# Side-chain swaps in an antibody against a Hahella thioredoxin-family protein

The target is a Hahella protein of the thiol-disulfide isomerase and thioredoxin group, possibly a single domain of it. Its site is mostly helical and combines acidic side chains, small nonpolar ones and a loop bearing aromatic rings.

Target sequence: MRTFKLYGTLGCHLCDLAEEVINDVLEANPDALNFITLAKVDISDSDDLMTAYAERIPVLACAETQAELAWPFDHQAFVNFLNQNLR

The binder is an antibody Fv, starting as: VH: QVQLQQSGAELVRPGTSVKMSCKAAGYSSTKHYIGWIKQRPGHGLEWIGDIDPEDGEINYNEKFKVKATLTADTSSVTAYMQLSSLTSEDSAIYYCTRTYKNNFQYWGQGTLVTVSA VL: DIVMTQSPSSLAMSVGQKVTLSCKSSQSLYDSRRFRRNLAWYQQKPGQSPKMLVYFAFLLFSGVPDRFIGSGSGTDFTLTISSVQAEDLADYFCQQSLQLPLTFGAGTKLELK

Computed backbone of the complex, before any changes:
């Protein structure tokens, strides 16, 4: 089970768009949720997260591999990111 | 898994109305609309409209706005379509669909409507 | 209304061959804000309801074999079947999901030789 975190904050329009891309892909393949966990992380909850991400959100990260995918990304970029981090 | 069960075939006379149903069953955690599609031989597939069975939001194809009336019963998660003032042009198979962002992901088995004098 | 034009109208193929079906829209289906390519493909076998194959141009829907490959952007889209199987005999429809009213192509009929 791989853990993916979408770093963002409330009121972030680009974060909403990134979430839509992710949801579109997962709606097509709901079985992926048997192999991944997706969590939204509000960076405003942590000074460390604000320092790391405040000027870069939205960012998708795989907790196990440390890989990151920064906005902008489309459906194909997200699919490629999942595949690269499920191995 | 999502399943859509439609009401049975209808044989009706011109000038009358018919009301058909579409009941959604199965697991679903995201917002979806119930859409309606007309299929006639030689005329392909035509989108009639859709309805959100949770809050009653409706969209119509202007071509069908007078012909079709969409309703829903949120307690039973059932959508309905009524066709009025029936003519031979209304003879078709009518499908309901569960729609994600205007994509028809799941389809019912269809309701055949035959308008005959 | 967005007009969807499919070609060819019918096609006969042998098992194992590669098939490419074309769909063209009268205006762009690309939503650059959401990075969506608003085109879906459906399969309908005789006597059955349509079944979704692909949406947003390339996302393969659950349960659909990976020999089905959607591609394209803007106004020109294709559905490719990399190695046709006997069970792929059907009508294939494209549909734009960009704006109301939602519209379909007239279909391509795929037959075995």
């Amino acid at each position: 089970m791989r853990t993916f975190k979408l770093y963002g904050t409330l009121g972030c329009h680009l974060c909403d768009l990134a979430e839509e891309v992710i949801n579109d892909v997962l709606e097509a393949n709901p079985d992926a949720l048997n192999f991944i966990t997706l969590a939204k992380v509000d960076i405003s909850d942590s000074d460390d997260l604000m320092t790391a991400y405040a000027e870069r959100i939205p960012v998708l990260a795989c907790a196990e591999t440390q890989a990151e995918l920064a906005w902008p990304f489309d459906h194909q970029a997200f699919v490629n990111f999942l595949n690269q981090n499920l191995r | 898994q999502v399943q859509l069960q439609q009401s049975g075939a209808e044989l009706v006379r011109p000038g009358t109305s018919v009301k058909m149903s579409c009941k959604a069953a199965g697991y679903s955690s995201t917002k979806h609309y119930i859409g309606w599609i007309k299929q006639r031989p030689g005329h392909g597939l035509e989108w009639i409209g859709d309805i959100d069975p949770e809050d009653g939001e409706i969209n119509y194809n202007e071509k069908f706005k007078v012909k079709a009336t969409l309703t829903a019963d949120t307690s039973s998660v059932t959508a309905y379509m009524q066709l009025s003032s029936l003519t031979s042009e209304d003879s078709a198979i009518y499908y309901c669909t569960r729609t994600y962002k205007n994509n028809f992901q799941y389809w019912g088995q269809g309701t055949l409507v035959t308008v005959s004098a | 209304d967005i007009v969807m034009t499919q070609s060819p109208s019918s096609l006969a193929m042998s098992v194992g061959q590669k098939v490419t079906l074309s769909c063209k829209s009268s205006q762009s289906l690309y939503d650059s804000r959401r990075f969506r390519r608003n085109l879906a493909w459906y399969q309908q076998k005789p006597g059955q309801s349509p079944k979704m194959l692909v949406y947003f141009a390339f996302l393969l829907f659950s349960g659909v074999p990976d020999r089905f490959i959607g591609s394209g952007s803007g106004t020109d889209f294709t559905l490719t079947i990399s190695s046709v199987q006997a069970e792929d005999l059907a009508d294939y429809f494209c549909q734009q999901s960009l704006q109301l009213p939602l519209t379909f192509g007239a279909g391509t009929k795929l037959e075995l030789k």

Binder residues are marked VH or VL, and unmarked residues belong to the target. Numbering is sequential along each chain and follows no antibody scheme. All structures and outcomes here are computed, and none is measured. Each mutant is compared with the parent sequence, meaning the best design up to that point.

## 1. VH F104L and VL Y55N

Q: VH F104 has no lasting target contact, while framework residue VL Y55 rests on A28 and hydrogen-bonds to the backbone of D24 and A28. What follows from leucine and asparagine, respectively?

A: Predicted affinity rises, and this mutant becomes the parent sequence. VH L104 stays off the target and VL N55 only grazes A28. VH Q105 also loses contact with E27, and VL L59 with D24. These losses do not explain the gain, and neither swap can be credited alone.

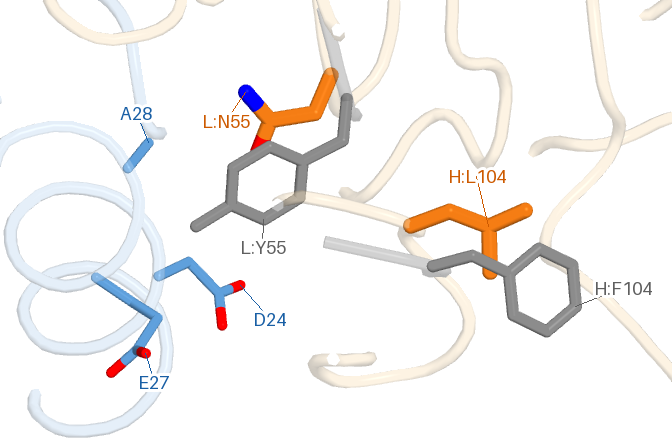
VL Y55N and VH F104L with D24, E27 and A28, showing old side chains in gray, new ones in orange and target residues in blue. Dashes in these pictures mark polar contacts in a single prediction; a bond that most other predictions lack is treated as absent in the text.

## 2. VH H32Y

Q: In the new parent sequence, VH H32 of CDR-H1 has no consistent target partner. What does tyrosine do here?

A: The mutant scores level with the parent sequence, which stays. Tyrosine finds no partner either, probably explaining the tie.

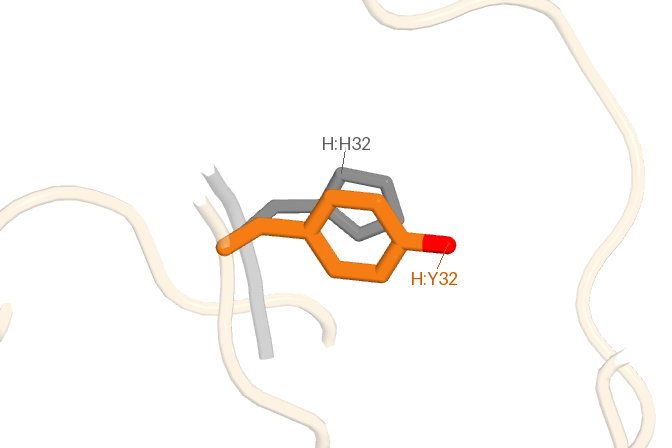
VH H32Y, with no target residue near enough to draw.

## 3. VL L59Y

Q: VL L59, in CDR-L2, lies against V25. How does tyrosine compare?

A: It gives a poorer predicted binder and is dropped. No reliable bound arrangement emerges, so its contacts are unknown. A large ring with a polar tip may fit badly beside this valine.

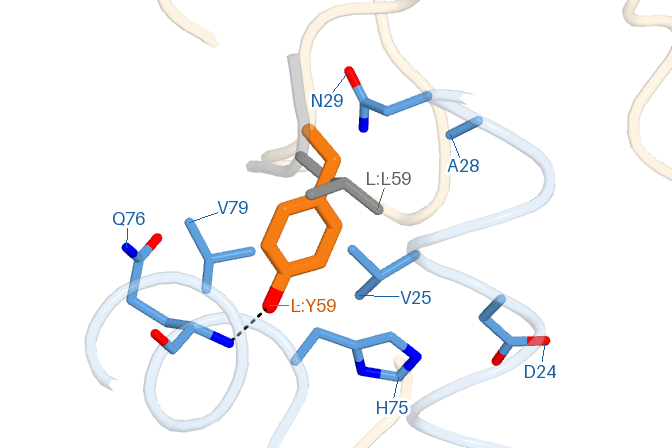
VL L59Y among target residues including V25, A28, H75 and V79.

## 4. VL L100N

Q: VL L100, in CDR-L3, makes no regular contact with the target. What is the effect of a polar asparagine?

A: The swap is predicted to be tolerated but is not kept. Asparagine is equally disengaged, suggesting that this position lies outside the interface.

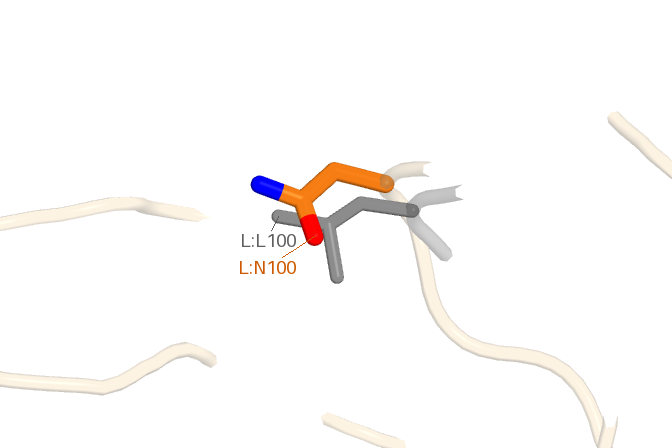
VL L100N, with no target residue within drawing range.

## 5. VL F58L and VL F61Y

Q: In CDR-L2, VL F58 leans on H75 and Q76, and VL F61 on A28. What if the first becomes leucine and the second tyrosine?

A: Predicted affinity holds about steady, and the parent sequence stands. VL L58 lets go of the target, while VL Y61 still meets A28. The VL F58 ring may be dispensable, though the swaps could offset each other.

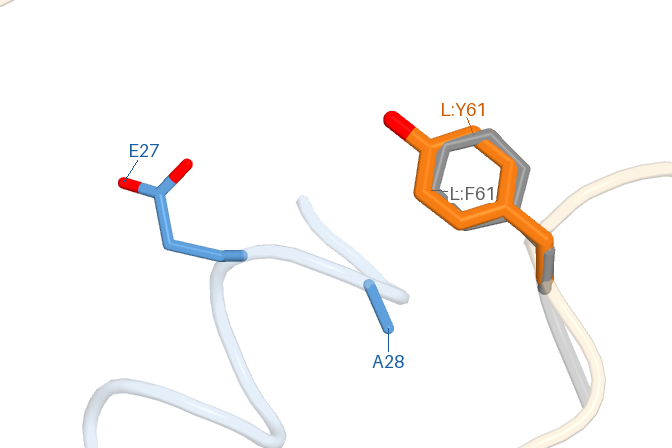
VL F61Y beside E27 and A28.

## 6. VH Y100M

Q: VH Y100, in CDR-H3, lies across D24 and E27 and hydrogen-bonds to the side chain and backbone of D24. How does methionine fare?

A: The mutant is predicted to bind far more weakly and is discarded. Its placement on the target is uncertain. Methionine lacks the flat ring and the donor hydroxyl, both of which plausibly suit the surface around D24.

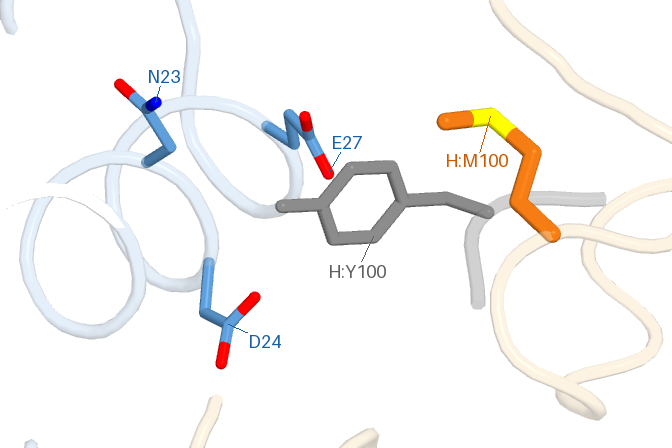
VH Y100M beside N23, D24 and E27.

## 7. VL R33K

Q: VL R33, in CDR-L1, hydrogen-bonds to H13 and touches L17. What happens with lysine?

A: The prediction hardly moves, so arginine stays. Lysine merely brushes L17 and W71, which suggests that the bond to H13 contributes little.

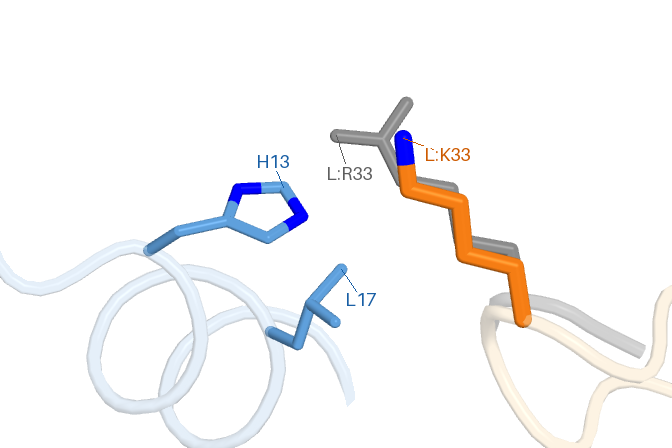
VL R33K near H13 and L17.

## 8. VH Y100N, VL F56Y and VL F58T

Q: VH Y100 hydrogen-bonds to D24 and covers D24 and E27. VL F56 contacts D24 and H75, and VL F58 contacts H75 and Q76. What do asparagine, tyrosine and threonine, respectively, bring?

A: This mutant scores far below the parent sequence and is set aside. It has no dependable bound model. Losing VH Y100 is a likely cause, given mutant 6, but the VL swaps may share the blame.

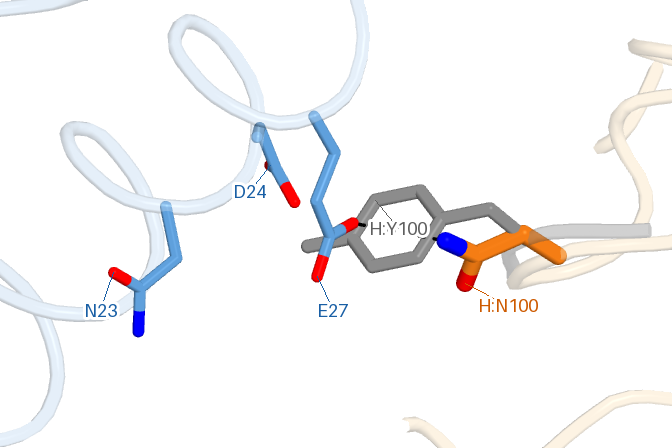
VH Y100N with N23, D24 and E27.

## 9. VL L59D

Q: VL L59 sits against V25. What comes of aspartate, similar in size but negatively charged?

A: Predicted affinity falls steeply, and leucine is retained. The new contacts cannot be assigned with confidence. Aspartate probably pays for shedding water beside V25, and the acidic site may repel it. Together with mutant 3, this suggests a preference for a medium-sized nonpolar side chain.

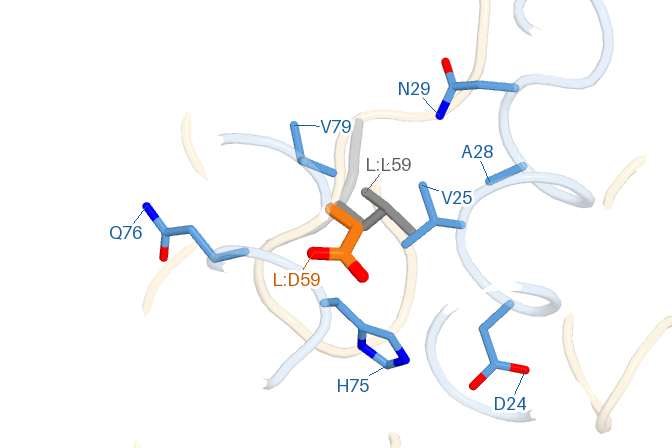
VL L59D laid onto the parent sequence's pose, near D24, V25, A28 and V79.

## 10. VL F35L

Q: VL F35, in CDR-L1, rests on the target loop at W71, P72 and D74. What results from exchanging its ring for leucine?

A: The mutant is predicted to bind far more tightly and becomes the parent sequence. Leucine keeps those contacts and also reaches F73. Its smaller, branched shape may settle more closely into the loop than a rigid ring can.

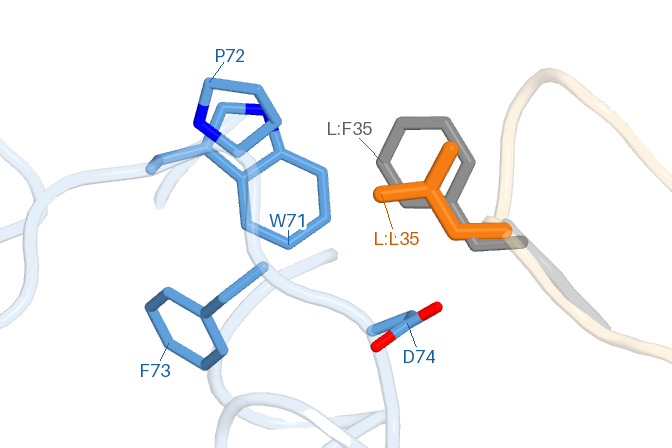
VL F35L against W71, P72, F73 and D74.

## 11. VL R33I

Q: VL R33 now contacts the target only through hydrogen bonding to H13. How does nonpolar isoleucine perform?

A: It scores about even with the parent sequence and is not adopted. Isoleucine trades that bond for contact with L17. As in mutant 7, the link to H13 appears expendable.

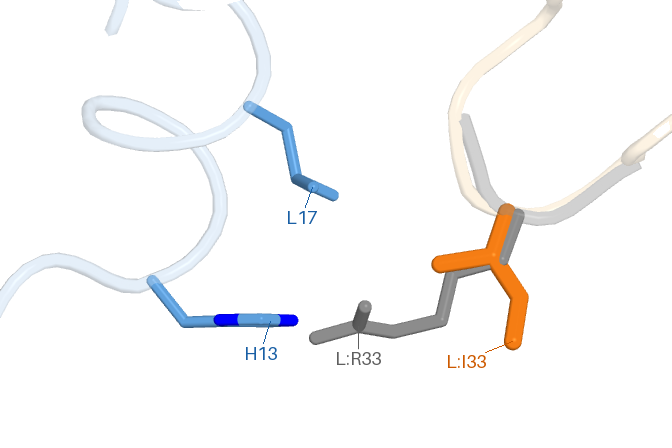
VL R33I near H13 and L17.

## 12. VH S29F, VH Y33D and VL N55V

Q: VH S29 and VH Y33, in CDR-H1, lack stable target contacts, and VL N55 skims A28. What if they become phenylalanine, aspartate and valine, in that order?

A: The combination is predicted to be advantageous, and all three swaps enter the parent sequence. The new VH residues remain disengaged, and VL V55 still only skims A28. Around E27, however, VH H32 and VH Q105 gain close contact and VH Q105 adds a hydrogen bond, while VH T30 loses its bond. The benefit may therefore be indirect, and it cannot be assigned to one swap.

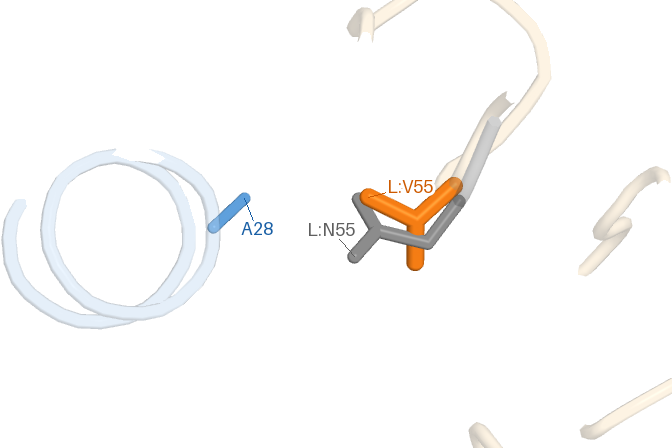
VL N55V beside A28.

## 13. VH Y100R

Q: VH Y100 still hydrogen-bonds to D24 and lies over D24 and E27. How does a positive arginine fare between these acids?

A: The result is a much poorer predicted binder, so tyrosine stays. Arginine touches E27 and forms a salt bridge with it, but leaves D24. VH H32 and VH R98 lose their hold on E27, while VL L59 picks up H75. Arginine seems to displace existing partners of E27 while, like methionine and asparagine, failing to reproduce tyrosine's fit at D24.

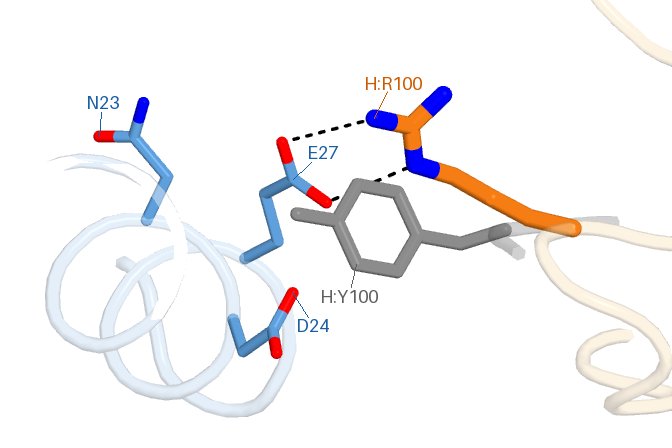
VH Y100R alongside N23, D24 and E27.

## 14. VL R37E, VL F58W and VL S62A

Q: VL R37 now has no persistent target contact, VL F58 meets H75 and Q76, and the backbone of VL S62 hydrogen-bonds to that of A28. What do glutamate, tryptophan and alanine, respectively, change?

A: Together they are predicted to be damaging, and none is kept. VL E37 finds no partner, VL W58 extends its contacts to V79, and VL A62 preserves the backbone bond. Elsewhere, VL R36 loses its salt bridge to E20, and VH Q105 no longer lies against E27. Reversing a charge near an acidic site may be responsible, though that swap is not tested alone.

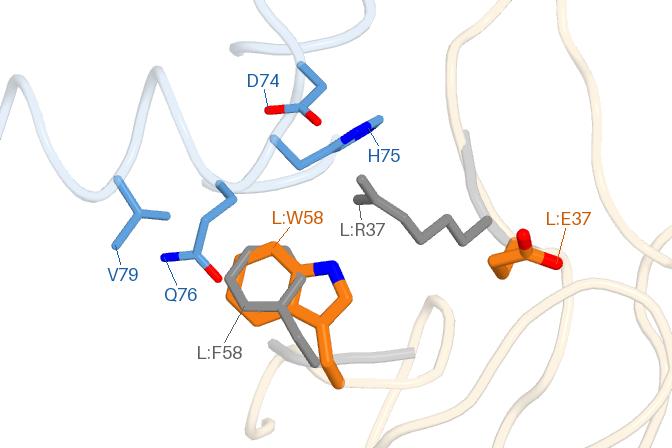
VL F58W and VL R37E with D74, H75, Q76 and V79.

## 15. VL R36P and VL F56M

Q: VL R36, in CDR-L1, forms salt bridges with E20 and D24 and touches H75, while VL F56 rests on D24. What happens with proline and methionine, respectively?

A: Predicted affinity falls sharply, and the parent sequence stands. Proline loses the target, methionine contacts H75, and the binder shifts. VL R33 leaves L17, VL L35 leaves W71, and VH Q105 trades packing against E27 for a bond to its backbone. The lost salt bridges and proline's constraint on the loop are plausible causes, but VL F56M may contribute.

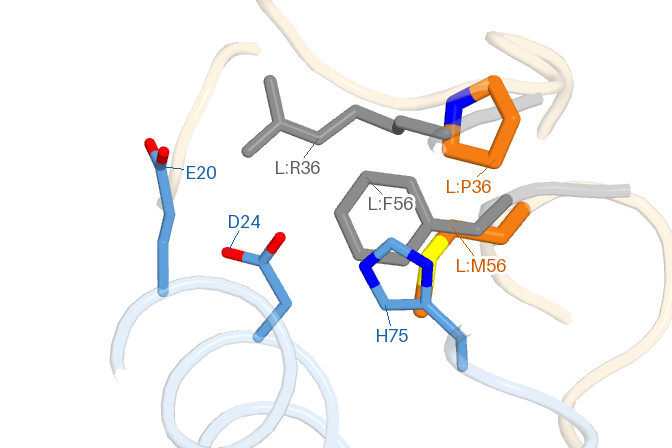
VL R36P and VL F56M with E20, D24 and H75.

## The resulting design

Mutant 12 is the best overall and scores far above the start. It carries VH S29F, VH Y33D, VH F104L, VL F35L and VL Y55V, the last by way of asparagine.

Final sequence: VH: QVQLQQSGAELVRPGTSVKMSCKAAGYSFTKHDIGWIKQRPGHGLEWIGDIDPEDGEINYNEKFKVKATLTADTSSVTAYMQLSSLTSEDSAIYYCTRTYKNNLQYWGQGTLVTVSA VL: DIVMTQSPSSLAMSVGQKVTLSCKSSQSLYDSRRLRRNLAWYQQKPGQSPKMLVVFAFLLFSGVPDRFIGSGSGTDFTLTISSVQAEDLADYFCQQSLQLPLTFGAGTKLELK

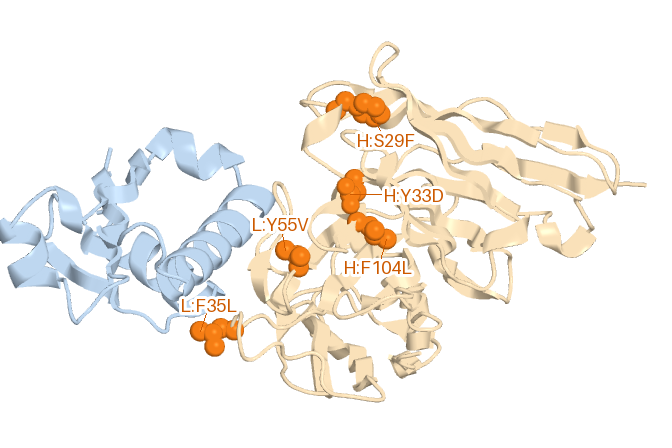
The final complex, with the target pale blue, the binder pale orange and side chains that differ from the start as orange spheres.

## What this target wants

The predictions favor positive charges and hydrogen-bond donors facing E20, D24 and E27. In the final model, VL R36 and VH K101 pair with E20 and D24, VL R34 with E20, and VH R98 with E27, which VH H32 and VH Q105 also engage. Among these positions, tyrosine at VH 100 has the strongest support, laying its ring over D24 and E27 and hydrogen-bonding to D24.

Beside the acids, the predictions favor leucine at VL 35, against the loop from W71 to D74, and at VL 59, against V25 and A28. Phenylalanines at VL 56, 58 and 61 and backbone bonds from CDR-L2 round out the modelled interface, while VL 33 and VL 100 accept the alternatives tried.

The predictions argue against replacing VH Y100, even with a positive charge, against tyrosine or aspartate at VL 59, and against restoring phenylalanine at VL 35. Proline at VL 36 and glutamate at VL 37 also warrant caution, although each appears only alongside other swaps.